Editing a minibinder against Gemella adenylate cyclase

The surface this binder covers is an exposed strand edge on adenylate cyclase from Gemella, together with the loop leading into that strand and a helix lying alongside. The strand offers backbone groups for hydrogen bonding, and the neighbouring side chains mix greasy patches with negative charges. Every structure and binding effect described here is computed, and none is measured.

The target, which may be one domain of the enzyme: MREKEIEFKNLLTEDEYQRLFTAFNLGEVNTIINKNYYYDDNNKTLKKSGAALRLRFSERKNEITLKIRGLKGNIEINVPITSELYLNAPQVLSSLPEVIMAELEAMNVSIKTPLLFQQITTMRKELKLPQGLLVLDKTIFLDNVVDYELEFEVNDYNDGKSAFEKILREFDIVERLTKPKIARAEEYAKNKL

The 63-residue starting binder: MSKNGEVRITFNEDGTATVRIVEAGIVVHLTPESDVDAELDEAFKEAGQTLDEVKAIVRRNLS

Here is the predicted structure of the unmutated complex.
Amino acid sequence: MREKEIEFKNLLTEDEYQRLFTAFNLGEVNTIINKNYYYDDNNKTLKKSGAALRLRFSERKNEITLKIRGLKGNIEINVPITSELYLNAPQVLSSLPEVIMAELEAMNVSIKTPLLFQQITTMRKELKLPQGLLVLDKTIFLDNVVDYELEFEVNDYNDGKSAFEKILREFDIVERLTKPKIARAEEYAKNKL
Amino acid sequence: MSKNGEVRITFNEDGTATVRIVEAGIVVHLTPESDVDAELDEAFKEAGQTLDEVKAIVRRNLS
Repeated sequence: MREKEIEFKNLLTEDEYQRLFTAFNLGEVNTIINKNYYYDDNNKTLKKSGAALRLRFSERKNEITLKIRGLKGNIEINVPITSELYLNAPQVLSSLPEVIMAELEAMNVSIKTPLLFQQITTMRKELKLPQGLLVLDKTIFLDNVVDYELEFEVNDYNDGKSAFEKILREFDIVERLTKPKIARAEEYAKNKL
Repeated sequence: MSKNGEVRITFNEDGTATVRIVEAGIVVHLTPESDVDAELDEAFKEAGQTLDEVKAIVRRNLS
């Protein structure tokens, strides 16, 4: 079954986040926590090869992901975390699972010492509304940089856009062009805001 | 937020693999006994994606 996802995004100030949090009574909504830790070597070997290595910890599963650029799109290779070497997201990865090593070898990629270079920890609240899924994210990056984001996931563009714009107006939220979390993480690391 | 052409391959703890063709919403569950080529050929027939790359990854690691 094919499903098409349409999503509207808007960065929030802390005050805007709190207004939405209170108005939608999100204190009573379960918090979904996803912790993502990204690794590469000092030479950015994975980035140069069109790849990315991530540890992800969530309530449902803990995974190591190798994302690679395929000929016609991205391929994600997910392997469960079964070794305590990866718990607590160490600064240095001393080893990688056989699947990950096999795929890097197949790509002729020789990474030496994977080092933690980015963290994205998202505390997410989800609330189903008639027009779509309201998503409120508080995200913590490296060096305790924090931002807040409103997302609205919908199946119909026009109804979704109208509902999203109504939310922005009703809560006096400034409209902001919003980059993906990983792009924002890169900007924060460069700018040391 | 569509990742056009994205394929997700998960190698499960029980020795099985799950291949998800994200845009098509197609999920294939594979075991070491599966005819990987036949099942992936069927799934990708409608998806039109990077079939050879996916087959190679699954064959290399599903054992």

At the start, the binder's first strand pairs with target N74, E76 and N78 through backbone hydrogen bonds. Its second helix lies across target I75 and I77 and reaches V99 and E103 on the target's helix. Each mutant is built on the best design so far, the current lead, and compared with it. All edits are to the binder.

1. E23D shortens an acidic side chain in a binder loop, where the glutamate only grazes target R2. The mutant is predicted to match the current lead, so the starting design stays. The aspartate brushes target K4 instead. The charge is unchanged and neither residue makes a firm contact, which probably explains the tie.

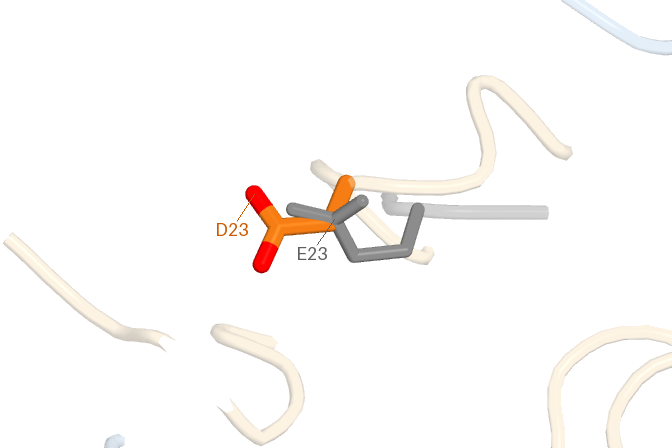
E23D, with no target residue near enough to draw; close-ups show the old side chain in gray, the new one in orange and target residues in blue. Dashes in these pictures mark polar contacts in a single prediction; the text follows the consensus of the predictions, so the two can differ.

2. E13N and N61L come together. Binder E13, in the loop after the first strand, rests on target P80 and T82, while N61, on the second helix, lies against target V99 and hydrogen bonds to E103. With these edits, predicted binding declines, and the pair is dropped. N13 keeps P80 but loses T82, and binder I9 comes away from target I75. L61 still meets V99, but a leucine side chain cannot hydrogen bond to E103. Leaving that carboxylate beside a hydrocarbon is a plausible cost, though either edit could be responsible.

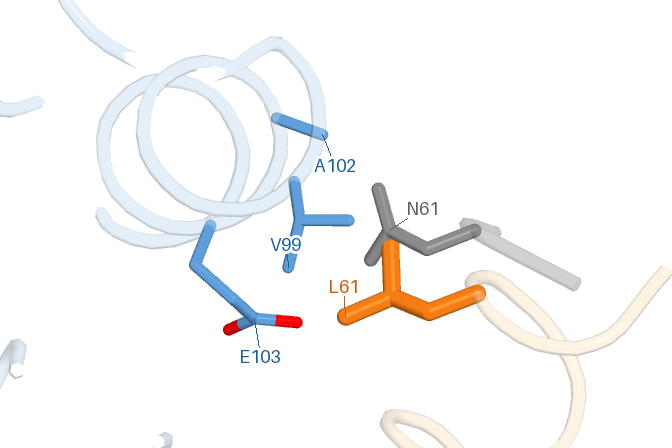
N61L beside target V99, A102 and E103.

3. The next mutant combines N12Y, A24S and N61H. Binder N12, at the end of the first strand, skims target P80, loop residue A24 skims target M1 and R2, and N61 holds V99 and E103. Computed affinity improves, and this becomes the current lead. Y12 settles on P80, as does binder T10, while S24 just reaches target K4. H61 keeps the V99 packing and the hydrogen bond to E103. Aromatic rings stack well on proline, so Y12 is an appealing explanation, but no edit is isolated. The gain comes even though binder E13 stops packing on P80 and I9 on I75.

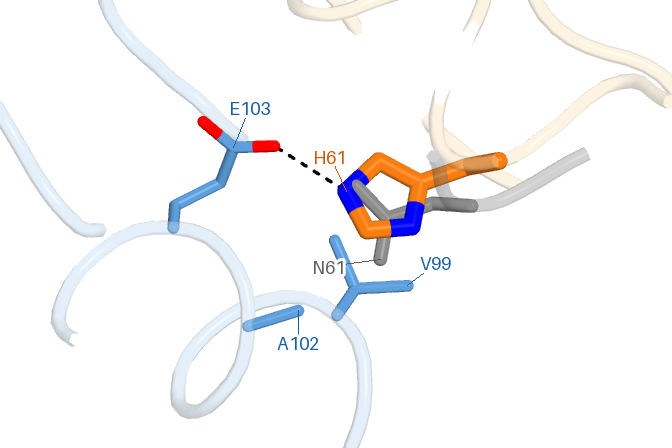
N61H beside target V99, A102 and E103.

4. Q49Y puts an aromatic ring in the loop before the binder's second helix, where glutamine has no lasting contact with the target. The mutant is predicted to be a better binder than the current lead and replaces it. The tyrosine itself only brushes target K72, and neighbouring binder T50 stops packing on that lysine. Further away, binder I9 regains I75 and adds a hydrogen bond involving the backbone at target N78. The benefit belongs to this single edit, but it may be indirect, through a better seating of the paired strands.

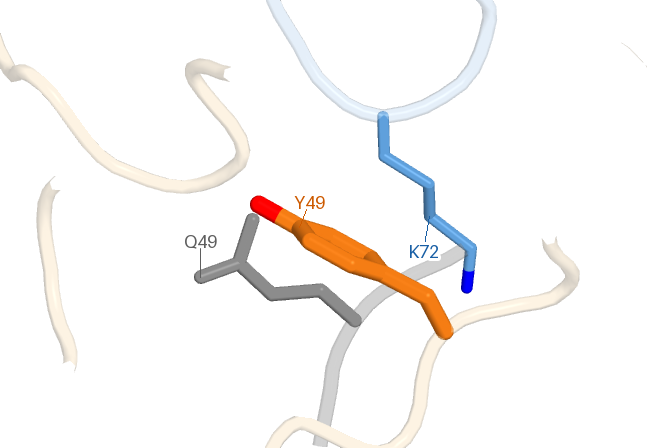
Q49Y near target K72.

5. E13R reverses the charge of a binder loop residue that now lies only lightly against target T82. The modelled interaction is weakened, so the glutamate stays. Arginine packs more fully on T82, but the extra bond from binder I9 to target N78 disappears. A closer contact at the rim may come at the expense of the strand pairing. The asparagine tried here was also part of a weaker mutant, which is consistent with a preference for glutamate.

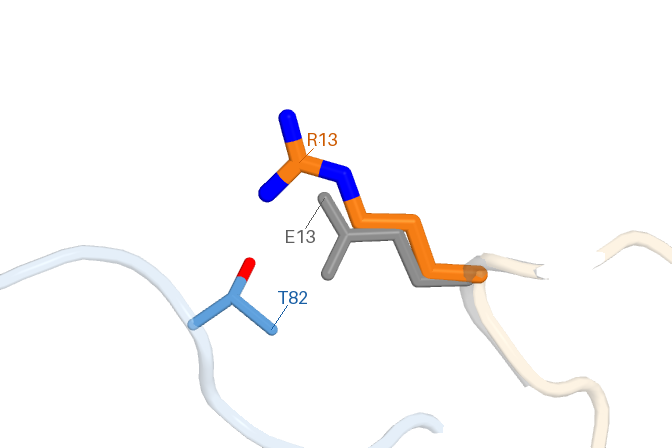
E13R beside target T82.

6. R8Y, F11T and G25W change three strand positions. Binder R8 lies along target E76 and forms a salt bridge with it. F11 packs against target I77 and V99 while its backbone pairs with N78, and G25, in the third strand, sits loosely by target R2. This set is predicted to underperform the current lead by a wide margin and is discarded. The model cannot place the mutant reliably, so there are no new contacts to read. Losing a charge pair, shrinking a hydrophobic side chain and forcing a large ring into a glycine's space could each do harm.

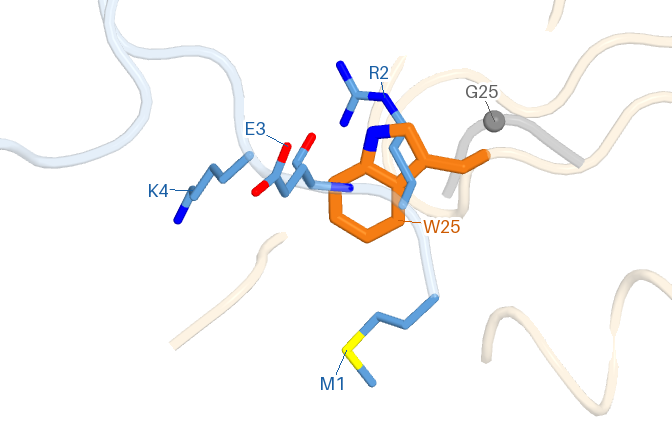
G25W near target M1, R2, E3 and K4, with the mutant laid onto the earlier design's pose.

7. I9V is paired with S24Y. Binder I9 packs on target I75 and pairs through its backbone with E76 and N78, while S24 is in slight contact with target R2. Predicted binding holds steady, and the current lead is kept. Valine preserves the backbone pairing but gives up I75 and the extra bond to N78, and binder E6 no longer rests on target N74. Y24 finds no stable partner. Valine suits a strand as isoleucine does, so the pairing may matter more here than the side chain's reach.

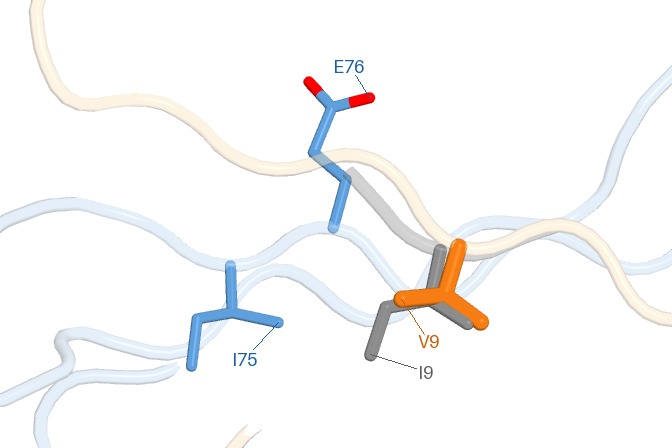
I9V beside target I75 and E76.

8. F11Q replaces the binder ring that lies against target I77 and V99, at a position whose backbone bonds to N78. Computed affinity falls far below that of the current lead, and the edit is rejected. No dependable bound structure emerges. The phenylalanine bridges greasy side chains from the target's strand and helix, a job that a polar amide is unlikely to do. Because this edit stands alone, it also suggests that F11T could have been enough to account for mutant 6.

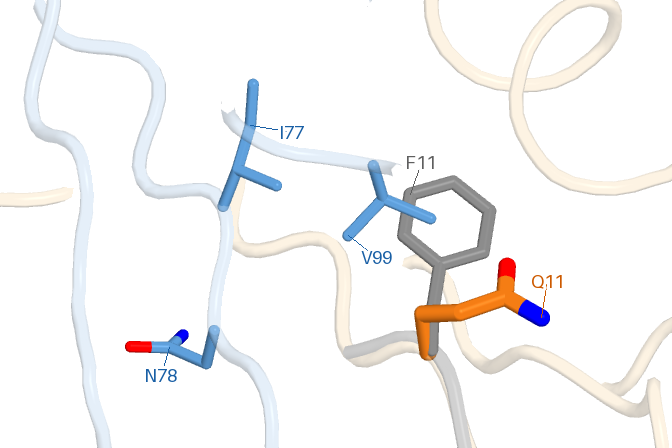
F11Q with target I77, N78 and V99.

9. G5Q, V7S and R60E arrive together. Binder G5 hovers by the target's K72, G73 and N74, V7 pairs through its backbone with N74 and E76, and R60, on the second helix, forms a salt bridge with target E103. The mutant is expected to be a worse binder than the current lead and is set aside. S7 keeps the pairing and Q5 adds a backbone bond to N74, but E60 has no steady contact. The binder shifts, gaining a salt bridge from its E46 to target R2 while its I9, T10 and E53 lose their packing on target I75, P80 and L71, respectively. Repulsion between E60 and E103 is a likely contributor, although serine's weaker taste for strands could matter too.

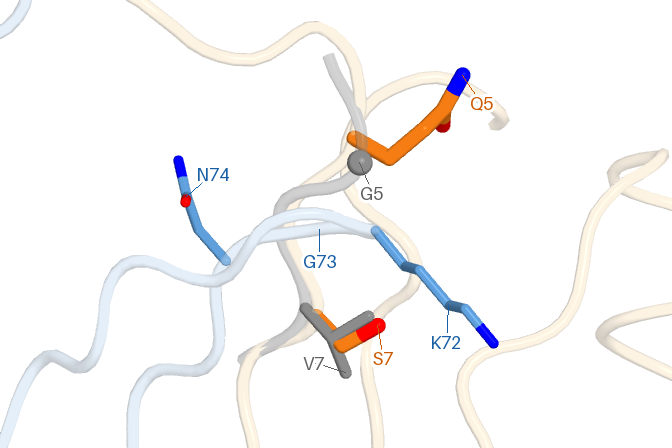
V7S and G5Q by target K72, G73 and N74, with the old binder laid onto the new pose.

10. V7I enlarges the binder strand residue paired with target N74 and E76, and T50G removes a loop side chain that just touches target K72. The modelled interaction is strengthened, making this the current lead. I7 makes the same backbone bonds, and G50 remains at the margin of K72, so the contacts do not explain the gain. Isoleucine might steady the strand, or glycine might ease the turn into the helix, but the two effects cannot be separated.

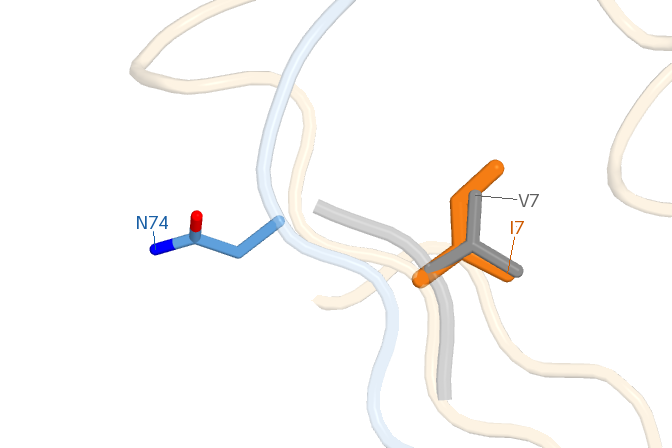
V7I beside target N74.

11. E23D returns on the new background, where binder E23 has no persistent contact with the target. In the prediction it matches the current lead, which stays. The aspartate makes no persistent contact either. As in mutant 1, side chain length seems unimportant this far from the main interface.

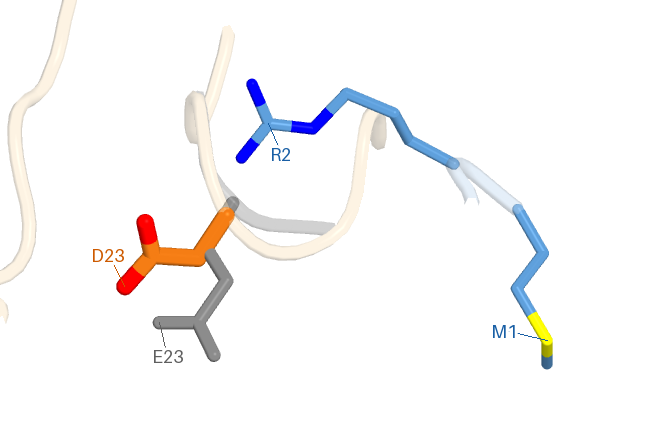
E23D near target M1 and R2.

12. G5A adds a methyl group just before the binder's first strand, where glycine skims target K72, G73 and N74. With it, predicted binding is essentially unchanged, and the edit is not kept. A5 forms backbone hydrogen bonds with K72 and N74, while binder E6 stops packing on target N74 and E76. The gains and losses may simply cancel.

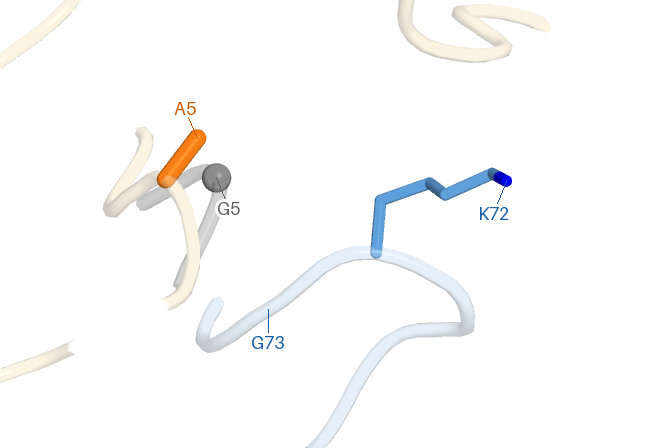
G5A beside target K72 and G73.

13. N4S now joins G5A. Binder N4 has no settled contact, and G5 lies lightly along target K72 to N74. Computed affinity is on par with the current lead, and neither edit goes forward. S4 grazes K72, and binder E6 again loses its packing on N74 and E76. This time A5 only skims the target, so the backbone bonds seen in mutant 12 look dispensable.

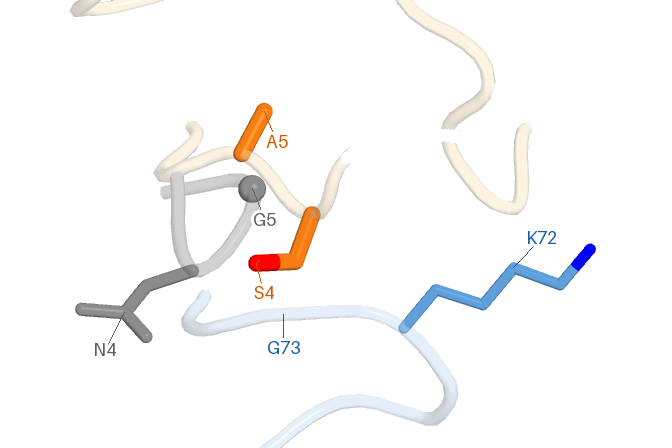
G5A and N4S by target K72 and G73.

14. N4H, I7K and I57Y span the binder's opening loop, first strand and second helix. N4 is largely free of the target, I7 pairs with target N74 and E76, and I57 fits against target I75, I77 and E103. The mutant is predicted to be a much worse binder than the current lead and is dropped. H4 stays unengaged. K7 keeps the pairing, packs on I75 and bonds to the backbone of target K72, while Y57 adds target I68 to the isoleucine's contacts. Meanwhile binder I9 loses I75 and E6 loses N74. The new contacts may reflect crowding by a bulky ring and a charged chain around a greasy patch, though no one edit can be blamed.

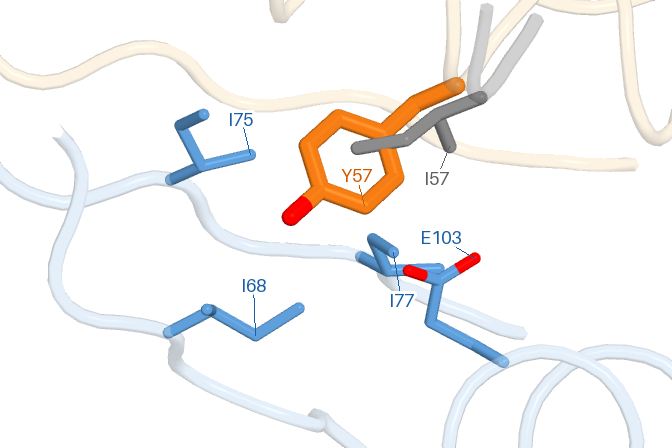
I57Y among target I68, I75, I77 and E103.

15. N4S is tried alone, at a binder loop position with no steady partner on the target. The modelled interaction is preserved, and the current lead stands. Serine finds no steady partner either, which fits the idea that this position contributes little.

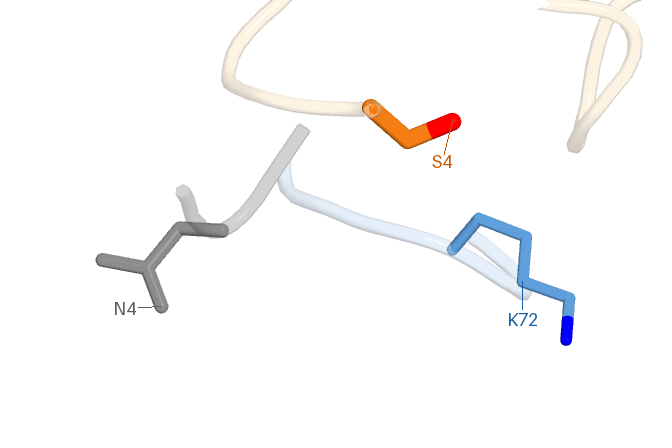
N4S near target K72, with the old binder laid onto the new pose.

The best design overall is mutant 10, which carries V7I, N12Y, A24S, Q49Y, T50G and N61H. It is predicted to bind far better than the starting design, and its interface is modelled with confidence.

Its sequence: MSKNGEIRITFYEDGTATVRIVESGIVVHLTPESDVDAELDEAFKEAGYGLDEVKAIVRRHLS

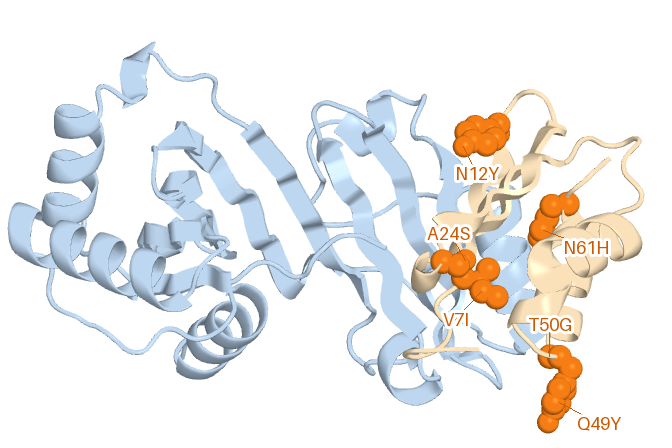
The whole final complex, with the target in pale blue, the binder in pale orange and the side chains that differ from the start as orange spheres.

Against this target, the predictions favor a binder strand whose positions 7, 9 and 11 pair with the backbone of target N74, E76 and N78. Branched hydrophobic residues suit 7 and 9, and the clearest preference is for phenylalanine at 11, against target I77 and V99. The best design also has R8 paired with target E76, T10 and Y12 on P80, and E13 hydrogen bonded to T82. Tyrosine at 49 helps in the predictions despite making little contact.

On the binder's helix, the favored arrangement has E53 against target G70, L71 and I75, and a compact hydrophobic residue at 57 over I75 and I77. Target E103 is met by a positive charge at 60 and a hydrogen bonding side chain at 61, though these helix positions were never edited singly. Binder positions 4, 5 and 23 tolerate small changes without predicted gain.

The predictions argue most directly against a polar residue at 11 and arginine at 13. With less certainty, since the edits came in groups, they also disfavor tyrosine at 8 or 57, tryptophan at 25, serine or lysine at 7, glutamate at 60 and leucine at 61.